# Designing a minibinder for an actinomycete isomerase domain

The binder covers a mostly helical surface of its target, a mycothiol-dependent maleylpyruvate isomerase metal-binding domain-containing protein from Actinomycetes. Tryptophans, prolines and valines lie along this surface, bordered by acidic side chains and loops. The binder has 85 residues and makes contact through three helices and a loop.

Target sequence: MKTLAARHDTFAKNFAHEVRELNDPTLPTPVPEWTANDVVEHLLAWPVPVLSDWMGLDLADDVTDSLASRWTTRSSELSEYLADPAVNSTVVRKGPMAGQTCAEVIDRIYTADVFMHTWDLARANSRTPDLDPDFANELLAGMKQMEQVLRDSGQYGPPIHTSSEDPVIQLIAFIGRDPAWEPEAQNNRA

Starting binder: SDEKEELKEFILKVLGRLLERLEKNPKAHPGAFIKVLVLAKFFARYFGLDDLAEEVKKLIKYLKENRPEGTREAIKKLFKRLRRF

Predicted complex (target, then binder):
């Protein structure tokens, strides 16, 4: 009974929680040079050409709304799209993703990105995120199969060493984030 | 051929959205579109469009390096090349 729509809804709710808990959107994050605002803006902005131009979704993009409101809108748009039975049966006919359903493509390129960036946002806000270790294992296995392509993309630095057996930590280290990353002491007294 | 034109058109739309974002949100990191450009590069190589893939690769590198004073011009140059490509 678990569907790709249900996975997206769970991960989007986890990210929404971290957006609501965010004290200061200007905080640095484990993504080099990105603030918390950049993490949220990335997830709001980068998929629009794919979802709009390749999959036909008409997405709202009101940049004057709050980050939390904009995320709620985007999450609802994707939830409704993924709940449509046609999306689960419509097969991509062209390109390297040919043969996959639209739901599978979204799961692979967007839902996974939401999962990984939930860690970045939570850590920027000194929180421990609620991330599914089974999905972390699944994602890590898939990324290892594409490792050379991912490294050549310029998006991921070299993996960072970790002795942890926690699949979430293993994934974070693999994608080049420091699992021990801590926000700078933002003690306004200092 | 049809795939080339579709991918070109997609990349042109991505570049237009990036320019709009830079205009409306000057504090936003230009690398926000890196993931969609990585996908576009992957698609270009899949279709054998190696010259296009190389141009997208150069833009990805430029955006990752966060060079704001030249970013808009680099995007505009690629936009012009893609129109003739």
């Amino acid at each position: 009974m678990k569907t790709l729509a249900a996975r997206h809804d769970t991960f989007a709710k986890n990210f929404a929680h971290e957006v609501r808990e965010l004290n200061d959107p200007t905080l640095p994050t484990p993504v080099p040079e990105w603030t918390a605002n950049d993490v949220v803006e990335h997830l709001l902005a980068w998929p629009v050409p794919v979802l709009s131009d390749w999959m036909g979704l008409d997405l709202a993009d009101d940049v004057t709304d709050s980050l939390a409101s904009r995320w709620t809108t985007r999450s609802s748009e994707l939830s409704e799209y993924l709940a449509d039975p046609a999306v689960n049966s419509t097969v991509v006919r062209k390109g390297p993703m040919a043969g996959q359903t639209c739901a599978e493509v979204i799961d692979r390129i967007y839902t996974a990105d939401v999962f990984m960036h939930t860690w970045d946002l939570a850590r920027a806000n000194s929180r421990t995120p609620d991330l599914d270790p089974d999905f972390a294992n699944e994602l890590l296995a898939g990324m290892k199969q594409m490792e050379q392509v991912l490294r050549d993309s310029g998006q991921y630095g070299p993996p960072i060493h970790t002795s942890s057996e926690d699949p979430v930590i293993q994934l974070i280290a693999f994608i080049g984030r420091d699992p021990a990353w801590e926000p700078e002491a933002q003690n306004n007294r200092a | 051929s049809d795939e080339k034109e579709e991918l070109k058109e997609f990349i042109l739309k991505v570049l237009g959205r990036l320019l709009e974002r830079l205009e409306k949100n000057p504090k936003a990191h230009p690398g926000a579109f890196i993931k969609v450009l990585v996908l576009a590069k992957f698609f270009a190589r899949y279709f054998g469009l190696d010259d296009l893939a190389e141009e997208v690769k150069k833009l990805i590198k430029y955006l990752k390096e966060n060079r704001p004073e030249g970013t808009r011009e680099a995007i505009k140059k690629l936009f012009k090349r893609l129109r003739r490509f």

Every structure and outcome here is a computational prediction, and none is a measurement. Each trial puts mutations into the best binder so far, called the parent sequence. Mutated residues always belong to the binder, and target residues are marked as such.

## Helix 2 and its neighbors

Trial 1. What happens with phenylalanine in place of Arg17, arginine in place of Lys24 and valine in place of Ala32?

Prediction: The design comes out ahead and becomes the parent sequence. On helix 1, Phe17 keeps the arginine's contacts with target Val48 and Pro49 and adds Ala45, a nonpolar patch suited to a ring. On helix 2, Val32 retains the packing and backbone hydrogen bond with target His42 while also reaching Trp34 and Asp38. Arg24 only grazes target Val63. Fuller packing may explain the gain, though no mutation is tested alone.

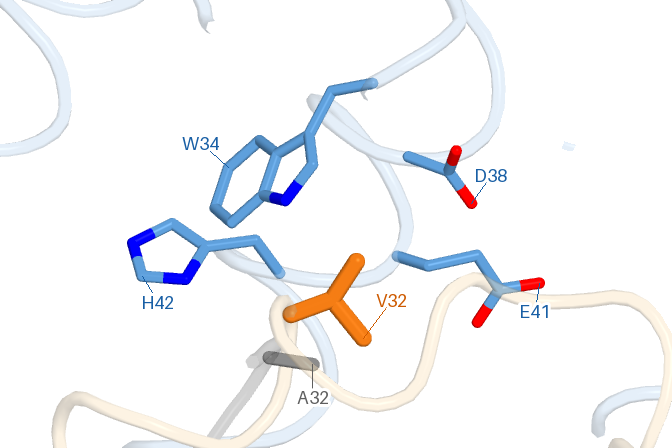
Valine in place of Ala32 near target Trp34, Asp38 and His42, with the old side chain gray, the new one orange and target residues blue. Only one of the repeated predictions is pictured each time, with dashes for its possible hydrogen bonds; the text counts only contacts that most of the models share.

Trial 2. How does the binder fare with leucine in place of Val38 and phenylalanine in place of Tyr46?

Prediction: It comes out behind. Both mutations are on helix 2. Leu38 stays against target Gln155 but trades Ser153 for Gly154, and Phe46 loses the tyrosine's contact with target Pro96. Binder Lys41 and Lys64 also lose hydrogen bonds to the target backbone, suggesting that even conservative changes can unsettle this edge.

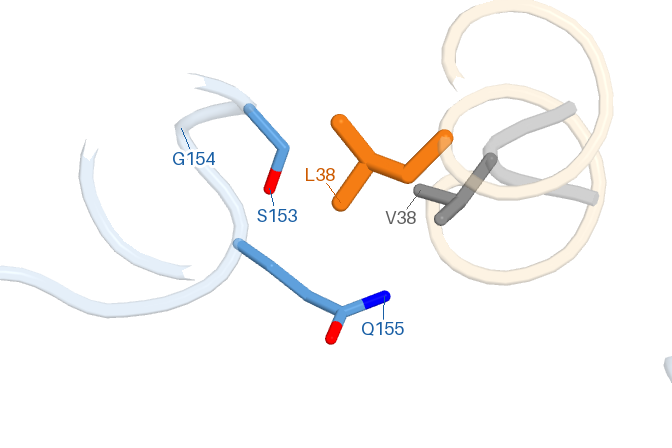
Leucine in place of Val38, with target Ser153, Gly154 and Gln155.

Trial 3. What follows from tryptophan in place of Gly31 and histidine in place of Lys35?

Prediction: This pair falls far behind. Lys35, on helix 2, lies against target Trp46 and donates a hydrogen bond to the backbone of Ile109. The shorter histidine loses that bond, despite adding target His42 and Gln155. Trp31 settles against target Glu33 and Trp34, which binder His29 stops packing against, so the new ring may be displacing a neighbor.

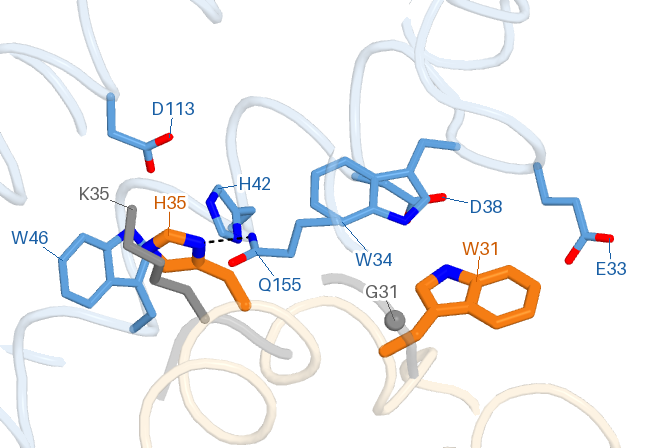
Histidine in place of Lys35 and tryptophan in place of Gly31, with target Glu33, Trp34, His42 and Trp46.

Trial 4. What about aspartate in place of Glu6 and glycine in place of Lys35?

Prediction: The result is far behind the parent sequence. Asp6, early in helix 1, still touches target Lys94, but Gly35 gives up both Trp46 and Ile109 on the target. Glycine also tends to destabilize helices, making it the likelier cause.

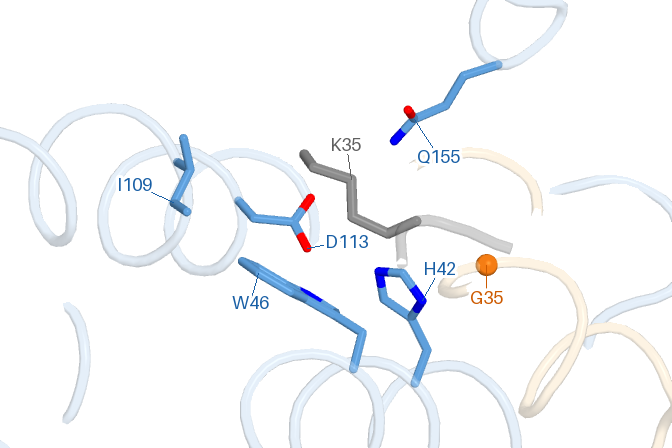
Glycine in place of Lys35, with target Trp46 and Ile109.

Trial 5. Where do histidine in place of Phe17, isoleucine in place of Val38 and tryptophan in place of Phe43 leave the design?

Prediction: They leave it behind. Trp43, on helix 2, adds target Trp54 and Lys94 to the phenylalanine's contacts with Gly95 and Pro96. However, the more polar His17 drops target Ala45 and Val48, and Ile38 drops target Ser153. These losses may outweigh the larger ring's reach.

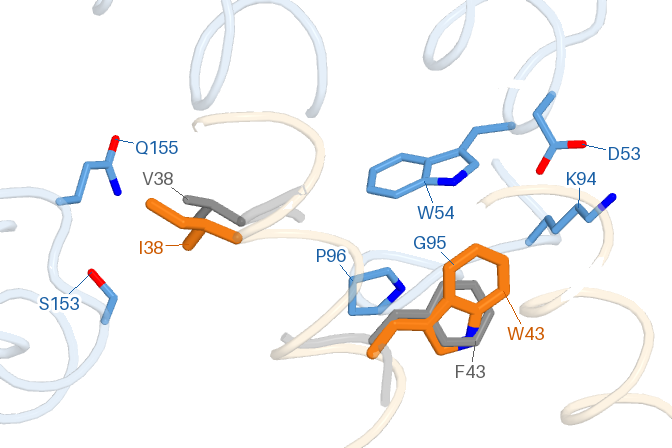
Tryptophan in place of Phe43 and isoleucine in place of Val38, with target Trp54, Pro96, Ser153 and Gln155.

## Around target Trp54, Lys94 and Pro96

Trial 6. What is the effect of isoleucine in place of Glu6, arginine in place of Glu9 and glutamate in place of Arg45?

Prediction: The design comes out about level, so the parent sequence stays. Ile6 rests against target Lys94 as the glutamate did. Reversing the charge at position 9 on helix 1 swaps a salt bridge with target Lys94 for one with Asp53. On helix 2, Glu45 loses the arginine's bridge to target Asp152. Neither original bridge appears indispensable.

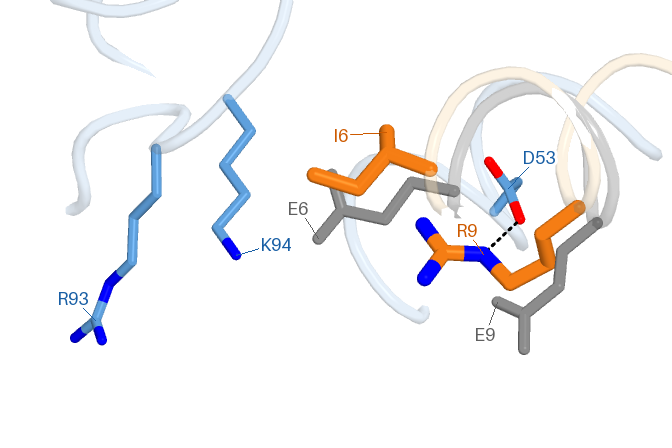
Isoleucine in place of Glu6 and arginine in place of Glu9, with target Asp53 and Lys94.

Trial 7. How do valine in place of Asn25 and tyrosine in place of Phe42 compare?

Prediction: They make no clear difference and are not kept. In the binder's loop, Val25 exchanges a hydrogen bond to target Glu41 for packing against Glu41 and Val63. On helix 2, Tyr42 preserves the ring's contact with target Pro96 and adds Val149, so there seems to be room for a hydroxyl.

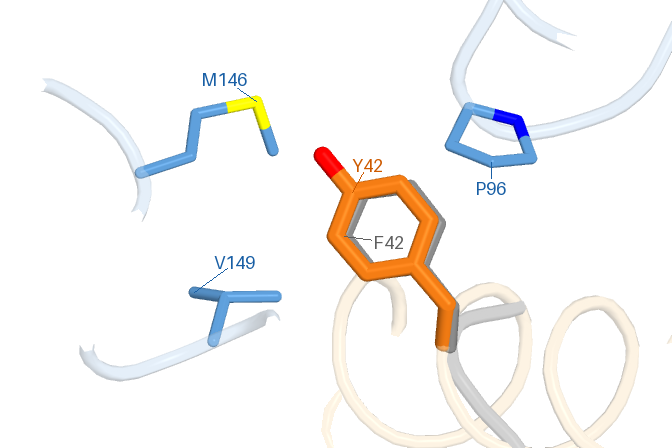
Tyrosine in place of Phe42, with target Pro96 and Val149.

Trial 8. What happens with lysine in place of Phe10 and glycine in place of Ala28?

Prediction: This variant comes out behind. From helix 1, Phe10 covers target Val50, Asp53 and Trp54, whereas lysine keeps only Trp54. A flexible, charged chain is probably a poor substitute on this largely nonpolar patch. In the loop, Gly28 loses alanine's faint contact with target Asp38 and Glu41.

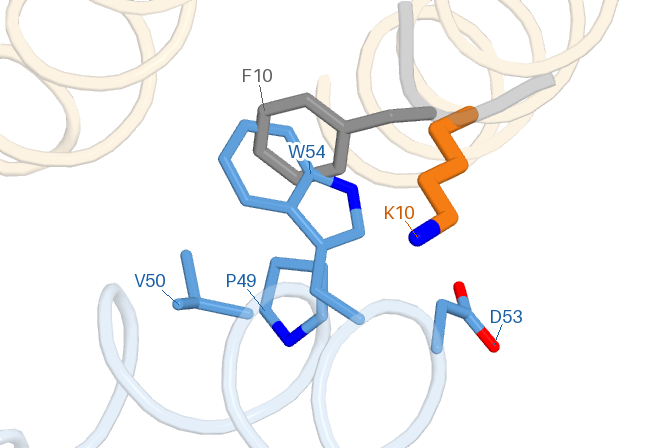
Lysine in place of Phe10, with target Val50, Asp53 and Trp54.

Trial 9. What about histidine in place of both Phe10 and Lys13, with tryptophan in place of Lys35?

Prediction: The combination finishes behind. His10 forms a hydrogen bond to target Asp53 but leaves Val50. Nearby on helix 1, His13 replaces the lysine's salt bridge to that aspartate with a hydrogen bond. Trp35 still meets target Trp46 but loses the bond to Ile109. Any of these could contribute.

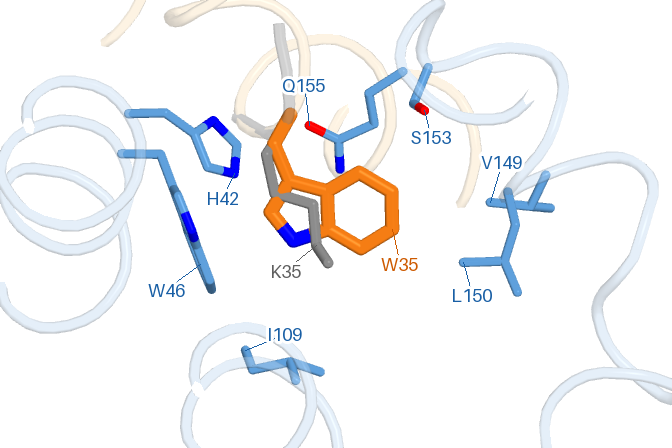
Tryptophan in place of Lys35, with target His42, Trp46 and Ile109.

Trial 10. What comes of glutamine in place of Glu6, tryptophan in place of Phe10 and histidine in place of Tyr46?

Prediction: The design draws roughly level and is set aside. Trp10 covers target Val50, Asp53 and Trp54 and adds a hydrogen bond to the backbone of Pro49. His46 maintains contact with target Pro96, while Gln6 only brushes Lys94. Alongside the lysine and histidine results, this suggests that position 10 suits a large hydrophobic ring.

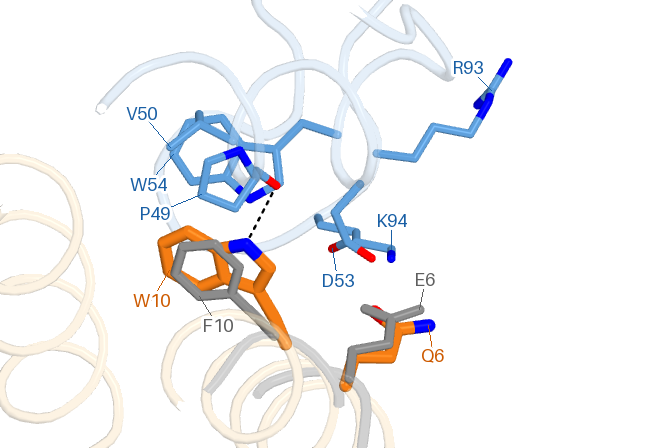
Tryptophan in place of Phe10 and glutamine in place of Glu6, with target Pro49, Val50, Trp54 and Lys94.

## The edges near target Glu41 and Gln155

Trial 11. How does the binder do with aspartate in place of Glu6, serine in place of Val38 and lysine in place of Glu65?

Prediction: It comes out behind. Ser38 keeps valine's partners, target Ser153 and Gln155, and forms hydrogen bonds to both. Asp6 remains against target Lys94, and position 65 on helix 3 makes no lasting contact in either form. The direct contacts do not explain the setback, although elsewhere binder Phe17 and His29 lose some packing.

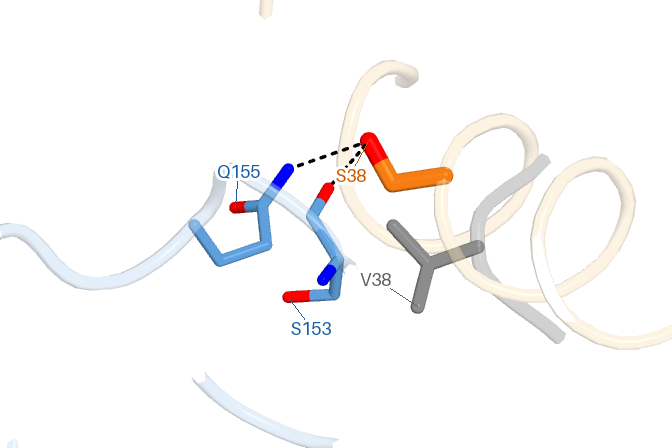
Serine in place of Val38, with target Ser153 and Gln155.

Trial 12. What follows from tryptophan in place of Phe33 and isoleucine in place of Lys64?

Prediction: Little changes, and the parent sequence stands. On helix 2, Phe33 rests on target Ala45, while the bulkier tryptophan only skims Ala45 and Glu41. On helix 3, Ile64 lies against target Gly154 without the lysine's hydrogen bond to its backbone. Both positions appear to have some latitude.

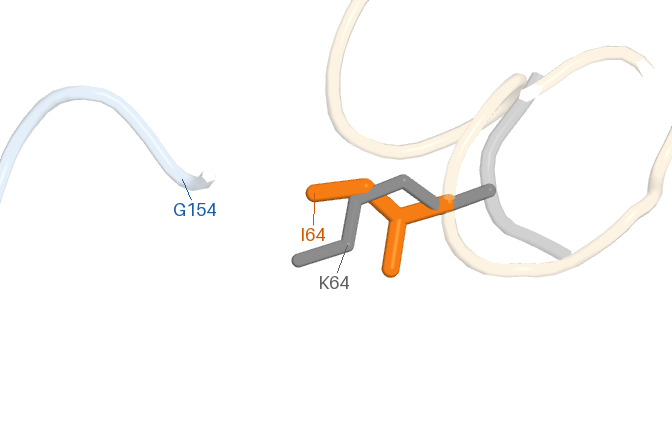
Isoleucine in place of Lys64, with target Gly154.

Trial 13. What is the effect of aspartate in place of Glu6, valine in place of Ala28 and serine in place of His29?

Prediction: The design is neither ahead nor behind, and is not kept. Val28 makes firmer contact with target Glu41 than alanine did. Ser29 loses the ring's packing against target Glu33 and Trp34 but preserves the backbone hydrogen bond with Asp38, so gain and loss may cancel. Asp6 again touches target Lys94, and its presence here points further toward Gly35 as the problem in trial 4.

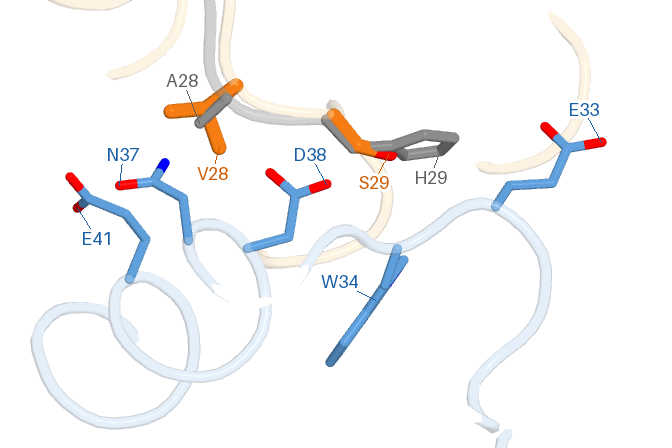
Serine in place of His29 and valine in place of Ala28, with target Glu33, Trp34, Asp38 and Glu41.

Trial 14. Where do phenylalanine in place of Val32 and glutamine in place of Arg45 leave the binder?

Prediction: They put it far behind. Phe32 keeps target Asp38 and His42 but shifts from Trp34 to Glu41. Gln45 loses the salt bridge to target Asp152. Since trial 6 tolerates losing that bridge, the likelier explanation is a ring too large for the space at position 32.

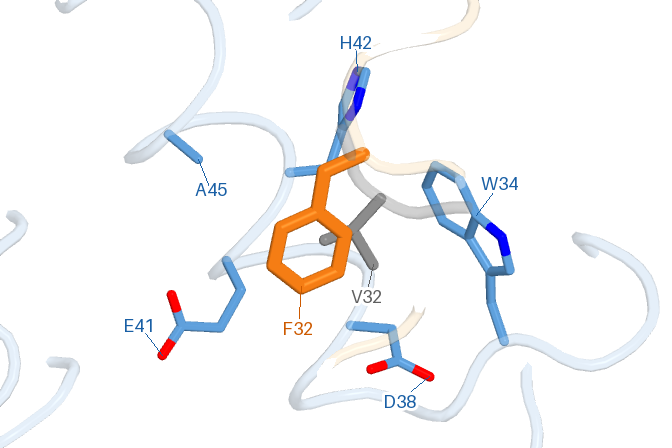
Phenylalanine in place of Val32, with target Trp34, Asp38, Glu41 and His42.

## The acidic border and the helical face

Trial 15. What happens with arginine in place of Lys13, asparagine in place of Arg21 and serine in place of Leu39?

Prediction: This design trails by a wide margin. Arg13 retains the salt bridge to target Asp53 but leaves Pro49. Asn21, on helix 1, loses the bridge to target Asp61. On helix 2, Leu39 sits against target Trp46, Val50 and Trp54, and serine reaches none of them. Emptying that hydrophobic site is plausibly the largest cost.

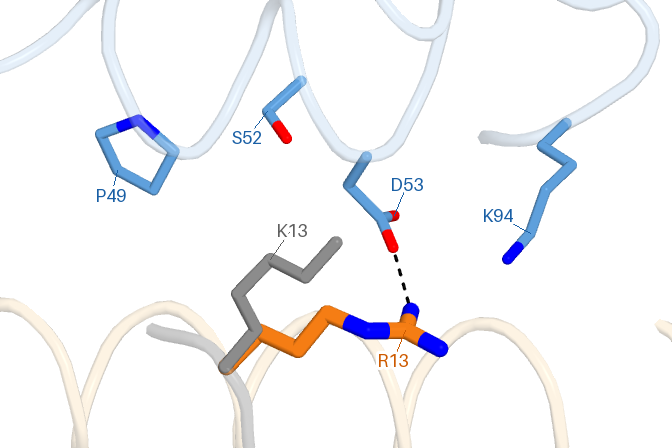
Arginine in place of Lys13, with target Pro49 and Asp53.

Trial 16. What about arginine in place of His29 and methionine in place of Gly31?

Prediction: The pair comes out far behind. Arg29 gains a salt bridge to target Asp38 and a hydrogen bond to the backbone of Glu33, but loses Trp34 and histidine's backbone bond with Asp38. Met31, like glycine, hardly reaches target Trp34, and binder Val32 loses contact with it. Longer side chains may distort the turn into helix 2.

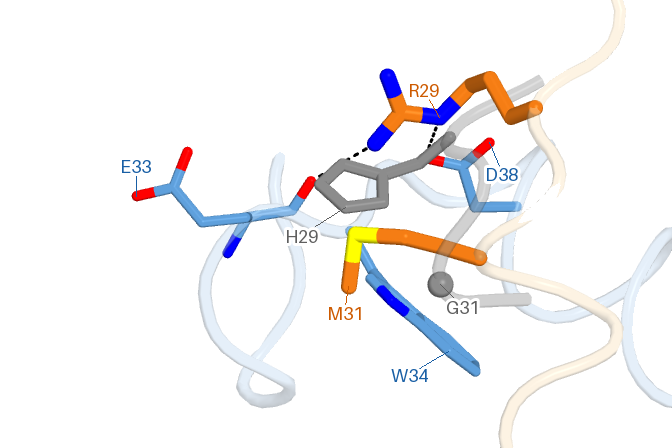
Arginine in place of His29 and methionine in place of Gly31, with target Glu33, Trp34 and Asp38.

Trial 17. How do arginine in place of both Lys13 and Lys35, and lysine in place of Arg45, compare?

Prediction: They come out behind. Arg35 keeps target Trp46 and Ile109 and adds His42, Gln155 and a salt bridge to Asp113. Meanwhile Arg13 loses target Pro49 and the bridge to Asp53, and Lys45 loses the bridge to target Asp152. Preserving charge does not ensure the same pairing, and the effect of Arg35 cannot be separated from these losses.

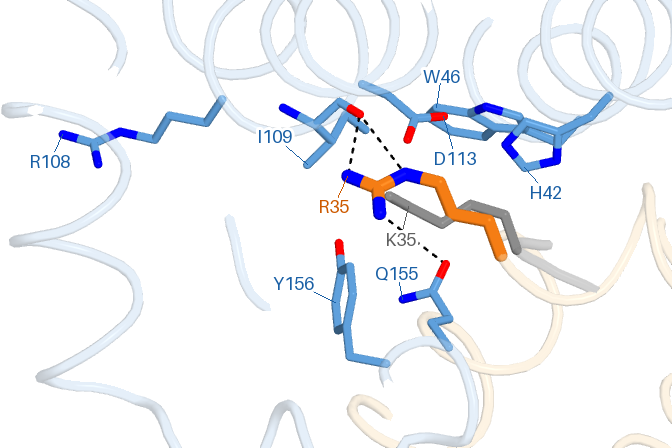
Arginine in place of Lys35, with target Trp46, Ile109, Asp113 and Gln155.

Trial 18. What comes of leucine in place of Glu6 and valine in place of Ala28?

Prediction: The design comes out ahead, and both mutations are carried forward. Leu6 lies against target Lys94, whose long hydrocarbon stem can suit a nonpolar partner. Val28 again packs against target Glu41, and binder Arg24 gains a salt bridge to target Asp61. Ile6 and Val28 each appeared in a level trial, so the gain cannot be assigned to either position alone.

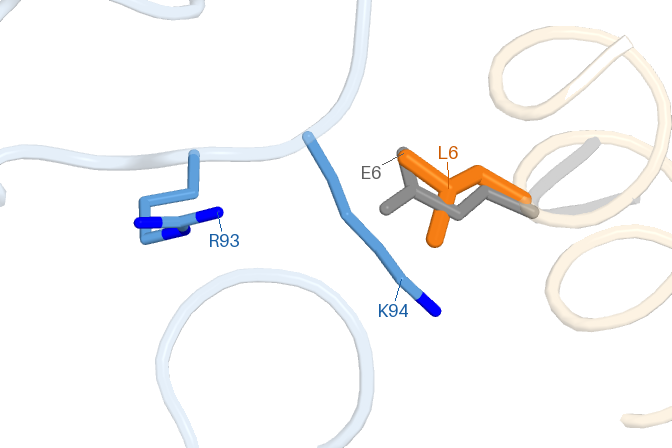
Leucine in place of Glu6, with target Arg93 and Lys94.

## The whole interface

The best design comes from trial 18 and carries Leu6, Phe17, Arg24, Val28 and Val32. It comes out far ahead of the starting binder in the prediction, with a confidently modelled interface.

Final binder: SDEKELLKEFILKVLGFLLERLERNPKVHPGVFIKVLVLAKFFARYFGLDDLAEEVKKLIKYLKENRPEGTREAIKKLFKRLRRF

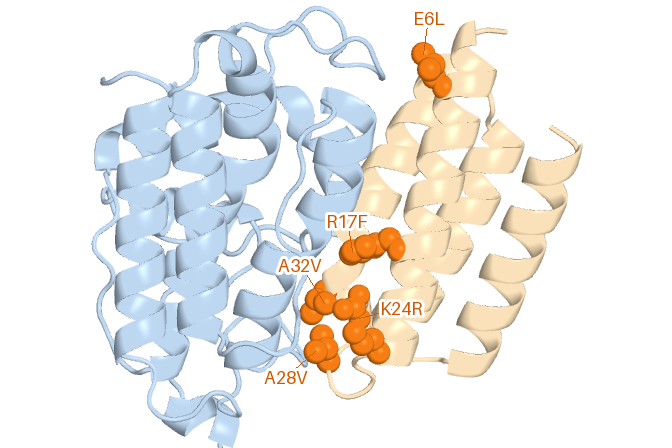
The final complex, with the target pale blue, the binder pale orange and side chains that differ from the start as orange spheres.

Because mutations came in groups, preferences at single positions remain inferences. The predictions favor a hydrophobic center: a large aromatic at binder position 10 and leucine at 39 against target Val50 and Trp54, phenylalanine at 17 over target Ala45 and Pro49, and rings at 42, 43 and 46 around target Pro96. They favor compact valines at 28, 32 and 38, facing target Glu41, His42 and Gln155 respectively, and leucine at 6 beside target Lys94.

Among polar residues, they favor binder Lys35 against target Trp46, Lys13 near target Asp53, and arginines at 21 and 24 facing target Asp61. Every design replacing Lys13, Lys35 or Val38 comes out behind.

The predictions argue against bulk at binder positions 31 and 32, arginine at 29, lysine or histidine at 10, and serine at 39. Extra hydrogen bonds and salt bridges do not reliably improve predicted binding, so the favored course is to preserve the central packing and make modest nonpolar additions around it.